The target was a DUF4166 domain-containing protein.

Target sequence: MFVSVFDKKWEDLPKVLKKRYANRAYSDDLVIVDGNLDVHCSWLIYILKPLLKLFNVLVPHQGKNVPVSVSLLSKPDSDVVYFNRTFFFNGRKPYLFYSKMVRIKGDDVIEFMNFGIGWRMRCFYNGKKVVLQHKGYVWKLLGILVPLPLNLLIGKGYAEEEAISDNEFRMYFEIRHRLFGKIYGYDGNFIIRE

Starting nanobody (VHH), numbered sequentially rather than by an antibody scheme: QVQLQESGGGLVQPGGSLRLSCAASGRIPRIDLMSWFRQAPGKEREFVATADGSTGRTFYADSVQGRFTVSRDNAKNTVYLQMNSLKPEDTAVYYCAIALAGGVYNVYQYWGQGTQVTVSS

This is the structural model for those sequences.
């Protein structure tokens, strides 16, 4: 899947990012990364919590150095990559966050969450970082993608990943609202699990 | 089809100890988490402890931290819960649950039938 997404830039990817993005379409590939994230929630997350739970986009807890595992699973009958994120907040049950990523065309991808609500983004390598640049929100309804004008309600997502070593990379994610600034994010390092 | 079998429940005095076991059998895909939950009469099911399969890390609810110890034998696909310094409020049906690697929209795919733990003088 991702070899086609990065296209000519695939060979330029650092070794760890080639491993992280190794999932092929129509395969049984499994990539697992383990790390720790600082998770930031603004007070606005708690006010908007019922709406945000409907979209299942956000982990509703703030924490420093939170252990996280991410499994990236391919299936032989699909071109979809499945993301299972587990957050181990201190004293609480594991928080499981499920999504799936679909390639539209070229470097245009969508990450789908509950009810067919998706984050559309451009995924590319800029020579230093993998960048996930916001292209809007969509709703998948009966096989049709409907653009959703949710930028003013939810804000715009942005993510980047950068190699640190041959087996470690940094992950950064934020949601930035036009009026309220950064309302959510996480930042930390991951290693590839053997 | 995965089957979970809990054992080790029973009646114990306050301050006593019990050790629960849960063995997974059948056609077992890669297991990500093996966890213990409990449900007291008239209450919702609550998280107790979990063991992360590949890292060996363990995580506990605040109510049992320091008293309970979860461990895992990956060769036997078995999780254990050592319960020490038991209190009457630990009285519940204890459930074993597993989460598989690469699951879809499902937190824990398989659950045991439960084993009763009663802490009473």
């Amino acid at each position: 899947m991702f070899v086609s997404v990065f296209d000519k830039k695939w060979e330029d990817l650092p070794k760890v990012l080639k491993k992280r993005y190794a999932n092929r379409a129509y395969s049984d590939d499994l990539v697992i990364v383990d790390g720790n994230l600082d998770v930031h929630c603004s007070w606005l997350i708690y006010i908007l919590k019922p709406l945000l739970k409907l979209f299942n986009v956000l982990v509703p807890h703030q924490g420093k150095n939170v252990p996280v595992s991410v499994s990236l699973l391919s299936k032989p009958d699909s071109d979809v990559v499945y993301f299972n994120r587990t957050f181990f907040f201190n004293g609480r049950k594991p928080y499981l966050f499920y999504s799936k990523m679909v390639r539209i065309k070229g470097d245009d991808v969508i990450e789908f969450m509950n009810f067919g609500i998706g984050w559309r983004m451009r995924c590319f390598y800029n020579g230093k970082k993998v960048v996930l640049q916001h292209k809007g929100y969509v709703w998948k309804l009966l096989g049709i993608l409907v653009p959703l004008p949710l930028n003013l309600l939810i804000g715009k997502g942005y993510a980047e990943e950068e190699a640190i070593s041959d087996n470690e990379f940094r992950m950064y994610f934020e949601i930035r609202h036009r009026l309220f600034g950064k309302i959510y994010g996480y930042d930390g390092n991951f290693i590839i699990r053997e | 089809q995965v089957q979970l079998q809990e054992s080790g429940g029973g009646l114990v005095q306050p301050g006593g100890s019990l050790r629960l076991s849960c063995a997974a059998s059948g056609r077992i895909p890669r297991i990500d988490l093996m966890s213990w939950f409990r449900q007291a009469p008239g209450k919702e099911r609550e998280f107790v402890a979990t063991a992360d399969g590949s890292t060996g890390r363990t995580f506990y609810a605040d109510s049992v931290q320091g008293r309970f110890t979860v461990s895992r034998d990956n060769a036997k696909n078995t999780v254990y819960l050592q319960m020490n310094s038991l209190k009457p409020e630990d009285t519940a049906v204890y459930y074993c649950a597993i989460a598989l690697a690469g699951g879809v929209y499902n937190v824990y795919q398989y659950w045991g039938q439960g084993t009763q733990v009663t802490v009473s003088s």

All structures, and every judgment that a mutation strengthened, weakened or maintained binding, came from computation rather than measurement.

## Trial 1: Position 33

The CDR1 mutation p.Leu33Trp scored below the starting design, which remained the incumbent. The binder's Leu33 had rested against Phe88 and Pro94 of the target, whereas the tryptophan variant could not be placed with confidence. The large indole may have been too bulky for a spot that leucine already filled.

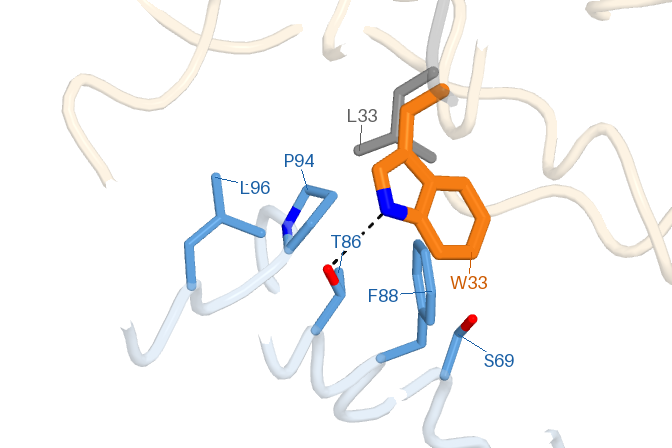
The p.Leu33Trp site near target Phe88 and Pro94, with the old side chain in gray, the new one in orange and target residues in blue. The close-ups each come from a single predicted structure, whose polar contacts are dashed; the discussion ignores those that don't recur across predictions.

## Trial 2: Position 59

With p.Phe59Ile, in CDR2, predicted affinity fell. The binder's Phe59 had packed against target Pro67 and Phe88, and no reliable binding mode emerged for the variant. Isoleucine is also hydrophobic, but its shorter, branched side chain probably could not replace a flat ring against these two cyclic residues.

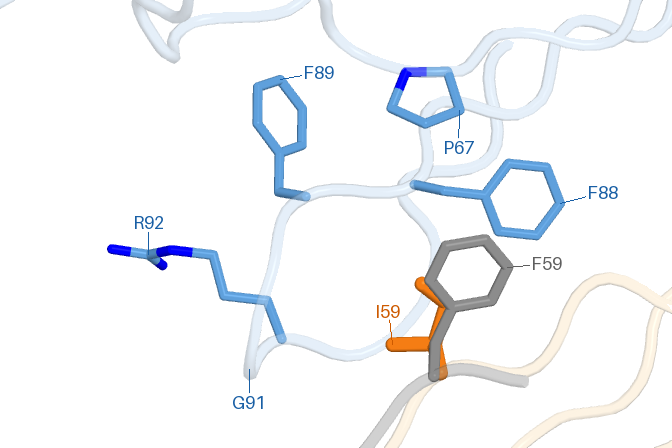
Close-up of p.Phe59Ile with target Pro67, Phe88 and Arg92.

## Trial 3: Position 59

Next came p.Phe59Tyr, which scored below the incumbent. Tyrosine retained the ring that had met target Pro67 and Phe88 and added only a hydroxyl, yet the modelled complex was uncertain. Taken with the isoleucine result, this suggested a preference for a side chain that is both aromatic and nonpolar.

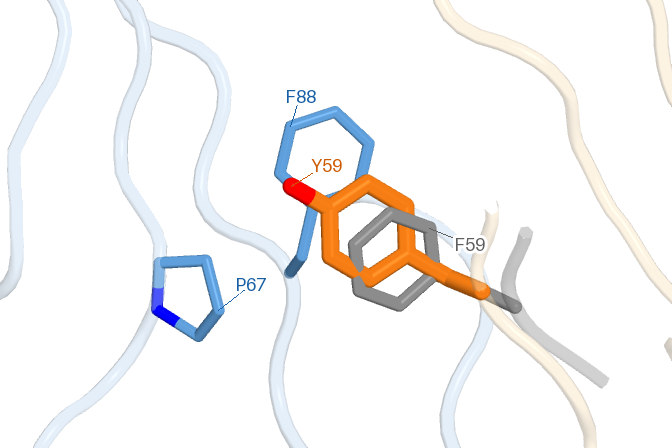
Close-up of p.Phe59Tyr with target Pro67 and Phe88.

## Trial 4: Position 57

Predicted affinity dropped with p.Arg57Tyr in CDR2. The binder's Arg57 had only grazed target Pro67 and Ser69, and the variant gave no trustworthy pose. Such faint contacts did not explain the loss.

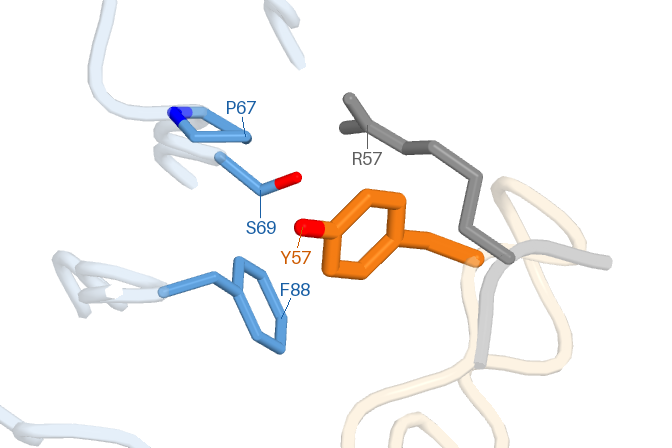
The p.Arg57Tyr variant laid onto the earlier design's pose, with target Pro67, Ser69 and Phe88.

## Trial 5: Position 105

The CDR3 mutation p.Tyr105Gly scored above the starting design and became the incumbent. The binder's Tyr105 had formed a hydrogen bond with the backbone of target Met113, while glycine merely brushed target Tyr98. The binder's Val104 and Val107 also lost their packing on target Tyr82 and Leu96, respectively, and its Arg30 no longer lay near the like-charged target Arg193.

Relief of that repulsion may have helped, as may the wider range of backbone angles open to glycine. A side chain can make a hydrogen bond and still hold its loop in an unfavorable shape.

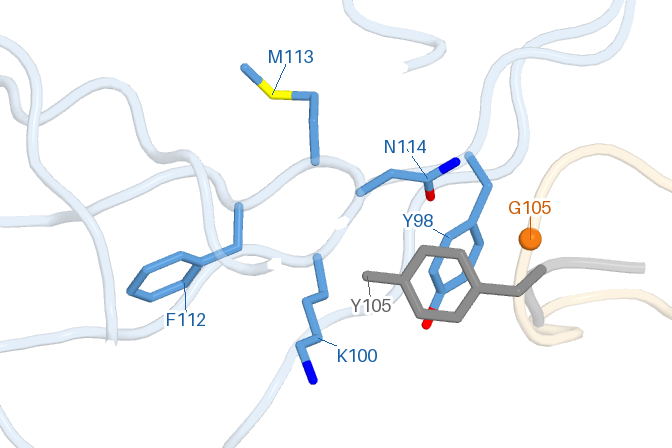
Close-up of p.Tyr105Gly with target Tyr98, Met113 and Asn114.

## Trial 6: Position 57

On this new background, p.Arg57Gly caused a large fall in predicted affinity. In the incumbent, the binder's Arg57 now formed a salt bridge with target Asp34, although it also lay near the positive target Arg193. Glycine removed the charge and the reach, and the variant could not be positioned reliably. The attraction to the aspartate apparently outweighed the neighboring repulsion.

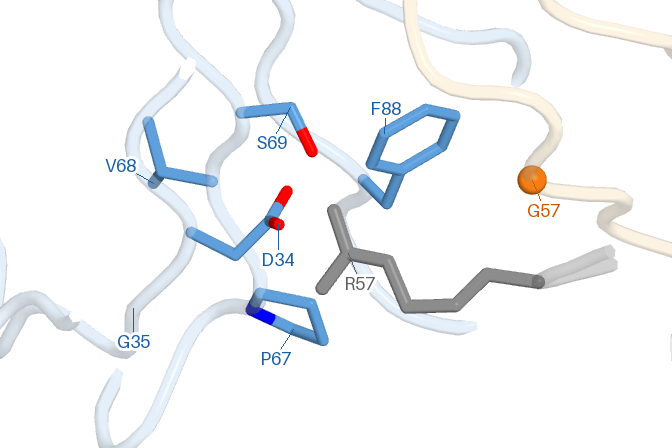
Close-up of p.Arg57Gly with target Asp34, Pro67, Val68 and Ser69.

## Trial 7: Position 57

Tried on the Gly105 background, p.Arg57Tyr scored far below the incumbent and again left the binding mode unresolved. Tyrosine offers bulk and a hydrogen-bonding group, but cannot form a salt bridge with target Asp34. With both a small and a large neutral residue faring badly, the long, positive side chain seemed to be what mattered. The penalty was larger than in trial 4, consistent with the arginine having more to lose in this pose.

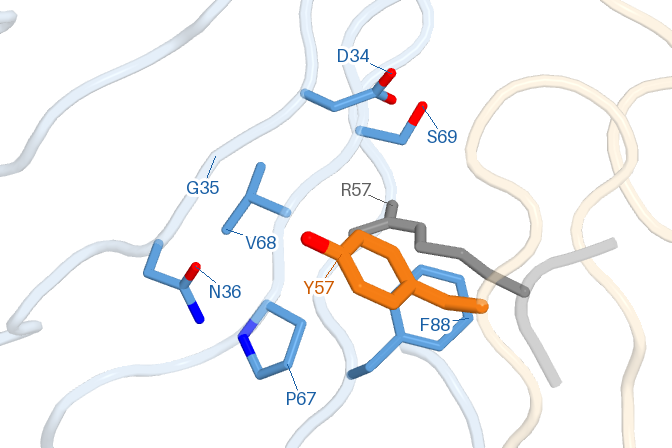
Close-up of p.Arg57Tyr with target Asp34, Pro67, Ser69 and Phe88.

## Trial 8: Position 106

Predicted affinity rose sharply with p.Asn106Gly in CDR3, and the mutation was carried forward alongside Gly105. The binder's Asn106 had hydrogen-bonded to target Asn56 and packed against both that residue and Leu96. Glycine instead made a backbone-to-backbone hydrogen bond with target Leu96, in a β-strand.

Three more hydrogen bonds appeared: from the binder's Asp32 to target Tyr98, from its Gly102 backbone to target Asn84, and from its Gly105 backbone to target Asn114. The binder's Arg30 lost its packing on target Leu30, and its Asp52 was no longer close to the like-charged target Asp34. Removing the side chain probably let CDR3 lie closer to the target and bind through its main chain.

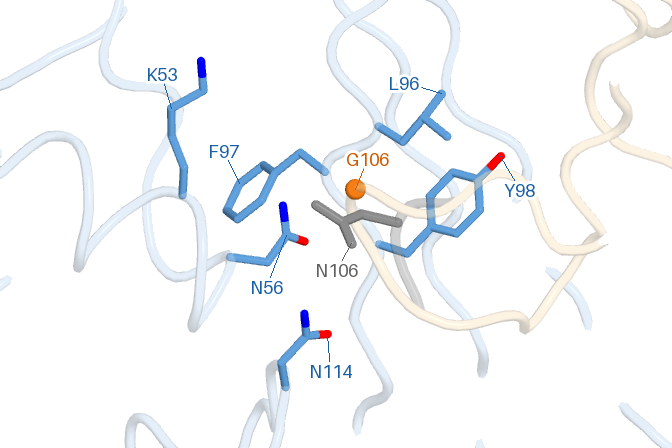
Close-up of p.Asn106Gly with target Asn56, Leu96, Tyr98 and Asn114.

## Trial 9: Position 101

The variant carrying p.Ala101Leu, also in CDR3, scored above the incumbent and replaced it. Alanine had made only marginal contact with target Leu73 and Asn84, whereas leucine packed against Asn84, plausibly filling space that a methyl group left empty.

The binder's Asp32 also gained a hydrogen bond to target Asn84. Its Asp52 gave up packing on target Phe88 and formed a salt bridge with target Arg193, at the price of nearing target Asp34 again. The gain therefore could not be assigned to the leucine's own contact alone.

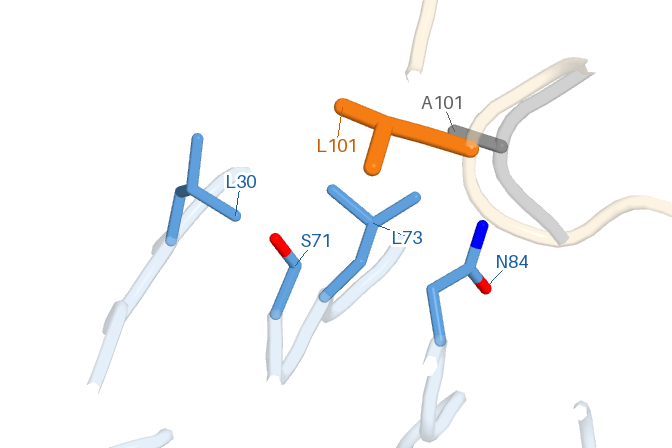
Close-up of p.Ala101Leu with target Leu30, Leu73 and Asn84.

## Trial 10: Position 99

Introducing p.Ala99Phe into CDR3 lowered predicted affinity. The binder's Ala99 had scarcely reached target Leu96 and Tyr98, while phenylalanine packed on target Asn84 and Leu96. New hydrogen bonds joined the binder's Arg57 to target Ser69 and its Gly103 backbone to target Asn84, and its Val104 met target Tyr98.

However, the binder's Asp32 lost its hydrogen bonds to both target Asn84 and Tyr98, and its Arg30 left target Leu73. The ring seemed to win its contacts by displacing more valuable ones made by CDR1.

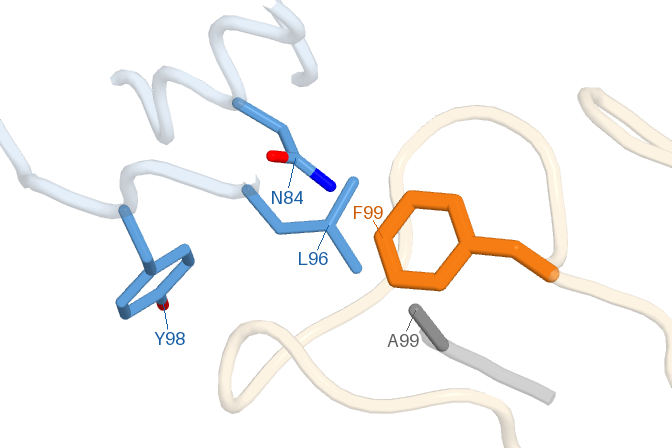
Close-up of p.Ala99Phe with target Asn84, Leu96 and Tyr98.

## Trial 11: Position 54

With p.Ser54Asn in CDR2, predicted affinity rose, making this variant the incumbent. Serine had hydrogen-bonded to target Arg193. The longer asparagine bonded to target Ser71 instead and packed against target Ile32.

Its neighbors changed partners too. The binder's Asp52 gained a hydrogen bond to target Ser69, losing both its salt bridge with Arg193 and its unfavorable proximity to Asp34, while the binder's Thr55 switched from target Arg193 to Asp34. CDR2 apparently did better against the target's strands than against the arginine near the end of the chain.

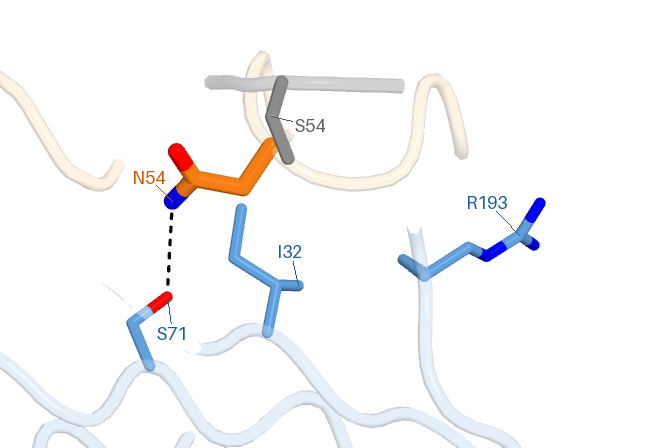
Close-up of p.Ser54Asn with target Ile32, Ser71 and Arg193.

## Trial 12: Position 105

The CDR3 mutation p.Gly105Pro scored far below the incumbent. Proline packed against target Asn56, Tyr98 and Asn114, but the backbone hydrogen bond from glycine to Asn114 disappeared, as did the bond between the binder's Asp32 and target Asn84. Proline has no amide hydrogen to donate and restricts the backbone. Since glycine had also outscored tyrosine here, flexibility and close approach seemed more useful than side-chain packing.

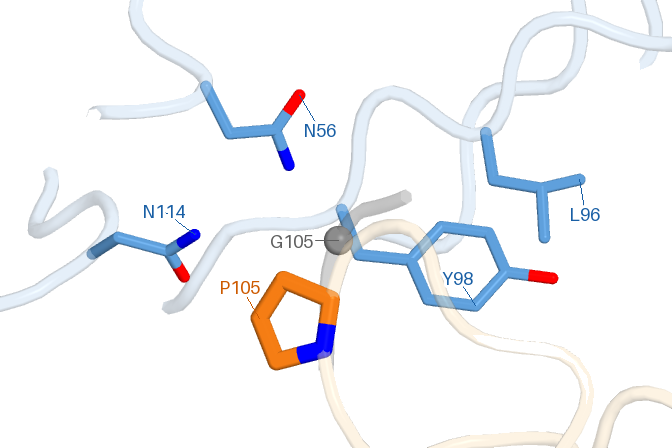
Close-up of p.Gly105Pro with target Asn56, Tyr98 and Asn114.

## Trial 13: Position 102

A steep fall in predicted affinity followed p.Gly102Val in CDR3. Valine packed on target Leu73, and the glycine's backbone hydrogen bond to target Asn84 gave way to one from the binder's Leu101. The binder's Arg30 lost contact with Leu73, its Asp32 lost the bond to target Tyr98, and its Asp52 left target Ser69 and neared the like-charged Asp34. A β-branched residue probably did not fit this part of the loop, and the disturbance reached all three CDRs.

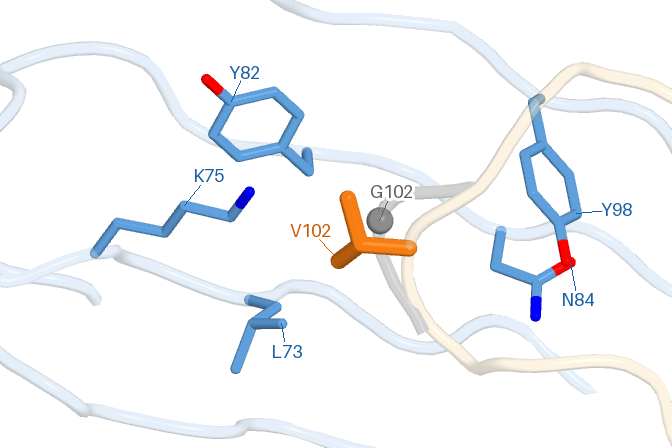
Close-up of p.Gly102Val with target Leu73, Tyr82, Asn84 and Tyr98.

## Trial 14: Position 101

The p.Leu101Val variant scored below the incumbent. The binder's Leu101 had spanned target Leu30 and Asn84, whereas valine packed on target Leu73. The binder's Arg30 lost its own packing on Leu73 and its hydrogen bond to the backbone of target Asp28, and its Asp32 lost the bond to target Asn84. Alanine and valine had now both trailed leucine, suggesting that this position needed reach as well as hydrophobicity.

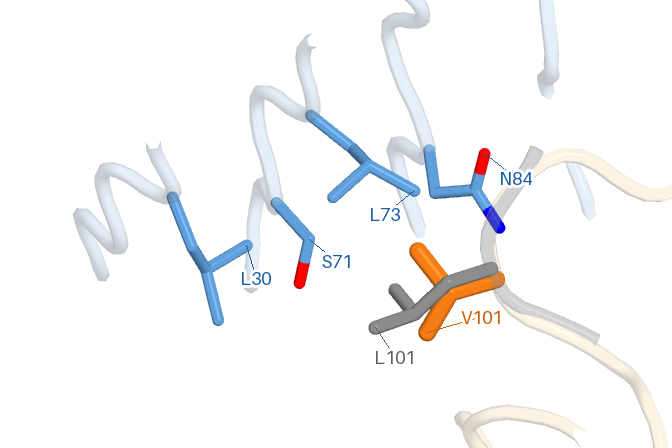
Close-up of p.Leu101Val with target Leu30, Leu73 and Asn84.

## Trial 15: Position 52

Predicted affinity was essentially unchanged by p.Asp52Glu in CDR2, and the incumbent was retained. Glutamate kept the hydrogen bond to target Ser69 and added packing on target Phe88. Meanwhile, the binder's Asp32 lost its bond to target Asn84, and its Thr55 lost contact with target Asp34. These gains and losses may have roughly cancelled.

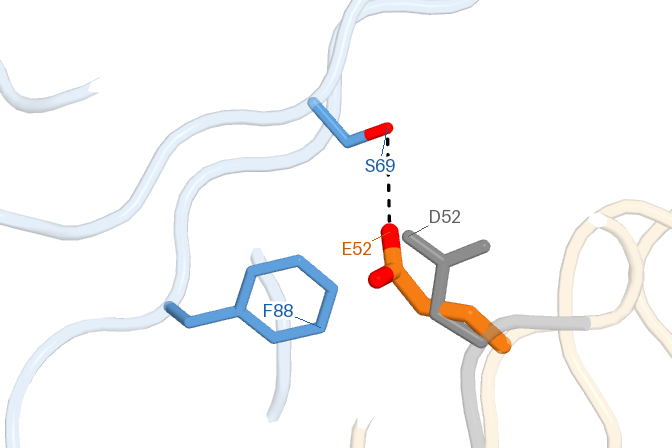
Close-up of p.Asp52Glu with target Ser69 and Phe88.

## What the predictions favor

The best design was the one from trial 11, carrying p.Ser54Asn/p.Ala101Leu/p.Tyr105Gly/p.Asn106Gly. It scored far above the starting nanobody, and its interface was modelled with confidence.

Final sequence: QVQLQESGGGLVQPGGSLRLSCAASGRIPRIDLMSWFRQAPGKEREFVATADGNTGRTFYADSVQGRFTVSRDNAKNTVYLQMNSLKPEDTAVYYCAIALLGGVGGVYQYWGQGTQVTVSS

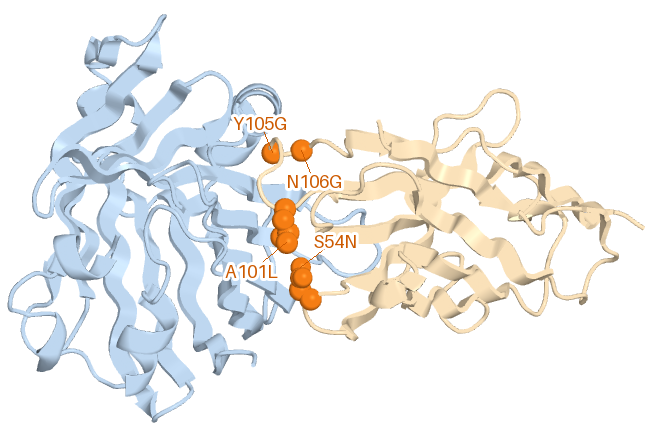
The final complex, with the target in pale blue, the binder in pale orange and the side chains that differ from the start as orange spheres.

The predictions favored a CDR3 that bound largely through its backbone. Glycines at binder positions 102, 105 and 106 hydrogen-bonded to target Asn84, Asn114 and Leu96, respectively. Position 101 did best with leucine, long enough to reach target Leu30 and Asn84, while position 99 did better staying small.

A second, largely hydrophobic contact area centered on target Pro67, Phe88 and Pro94. Here the predictions favored leucine at binder position 33 and phenylalanine at 59, with the untested Phe47 and Thr50 packing alongside. The preferred polar residues were arginine at 57, opposite target Asp34, asparagine at 54 for target Ile32 and Ser71, and either aspartate or glutamate at 52 for target Ser69. The binder's Arg30 and Asp32 were never mutated, but several lower-scoring variants disturbed their contacts with target Leu73, Asn84 and Tyr98.

The predictions argued against filling or stiffening the CDR3 glycine positions, adding large rings at 33 or 99, shortening Leu101, altering Phe59 and removing the charge at 57. Above all, they disfavored new packing that came at the expense of the surrounding hydrogen-bond network.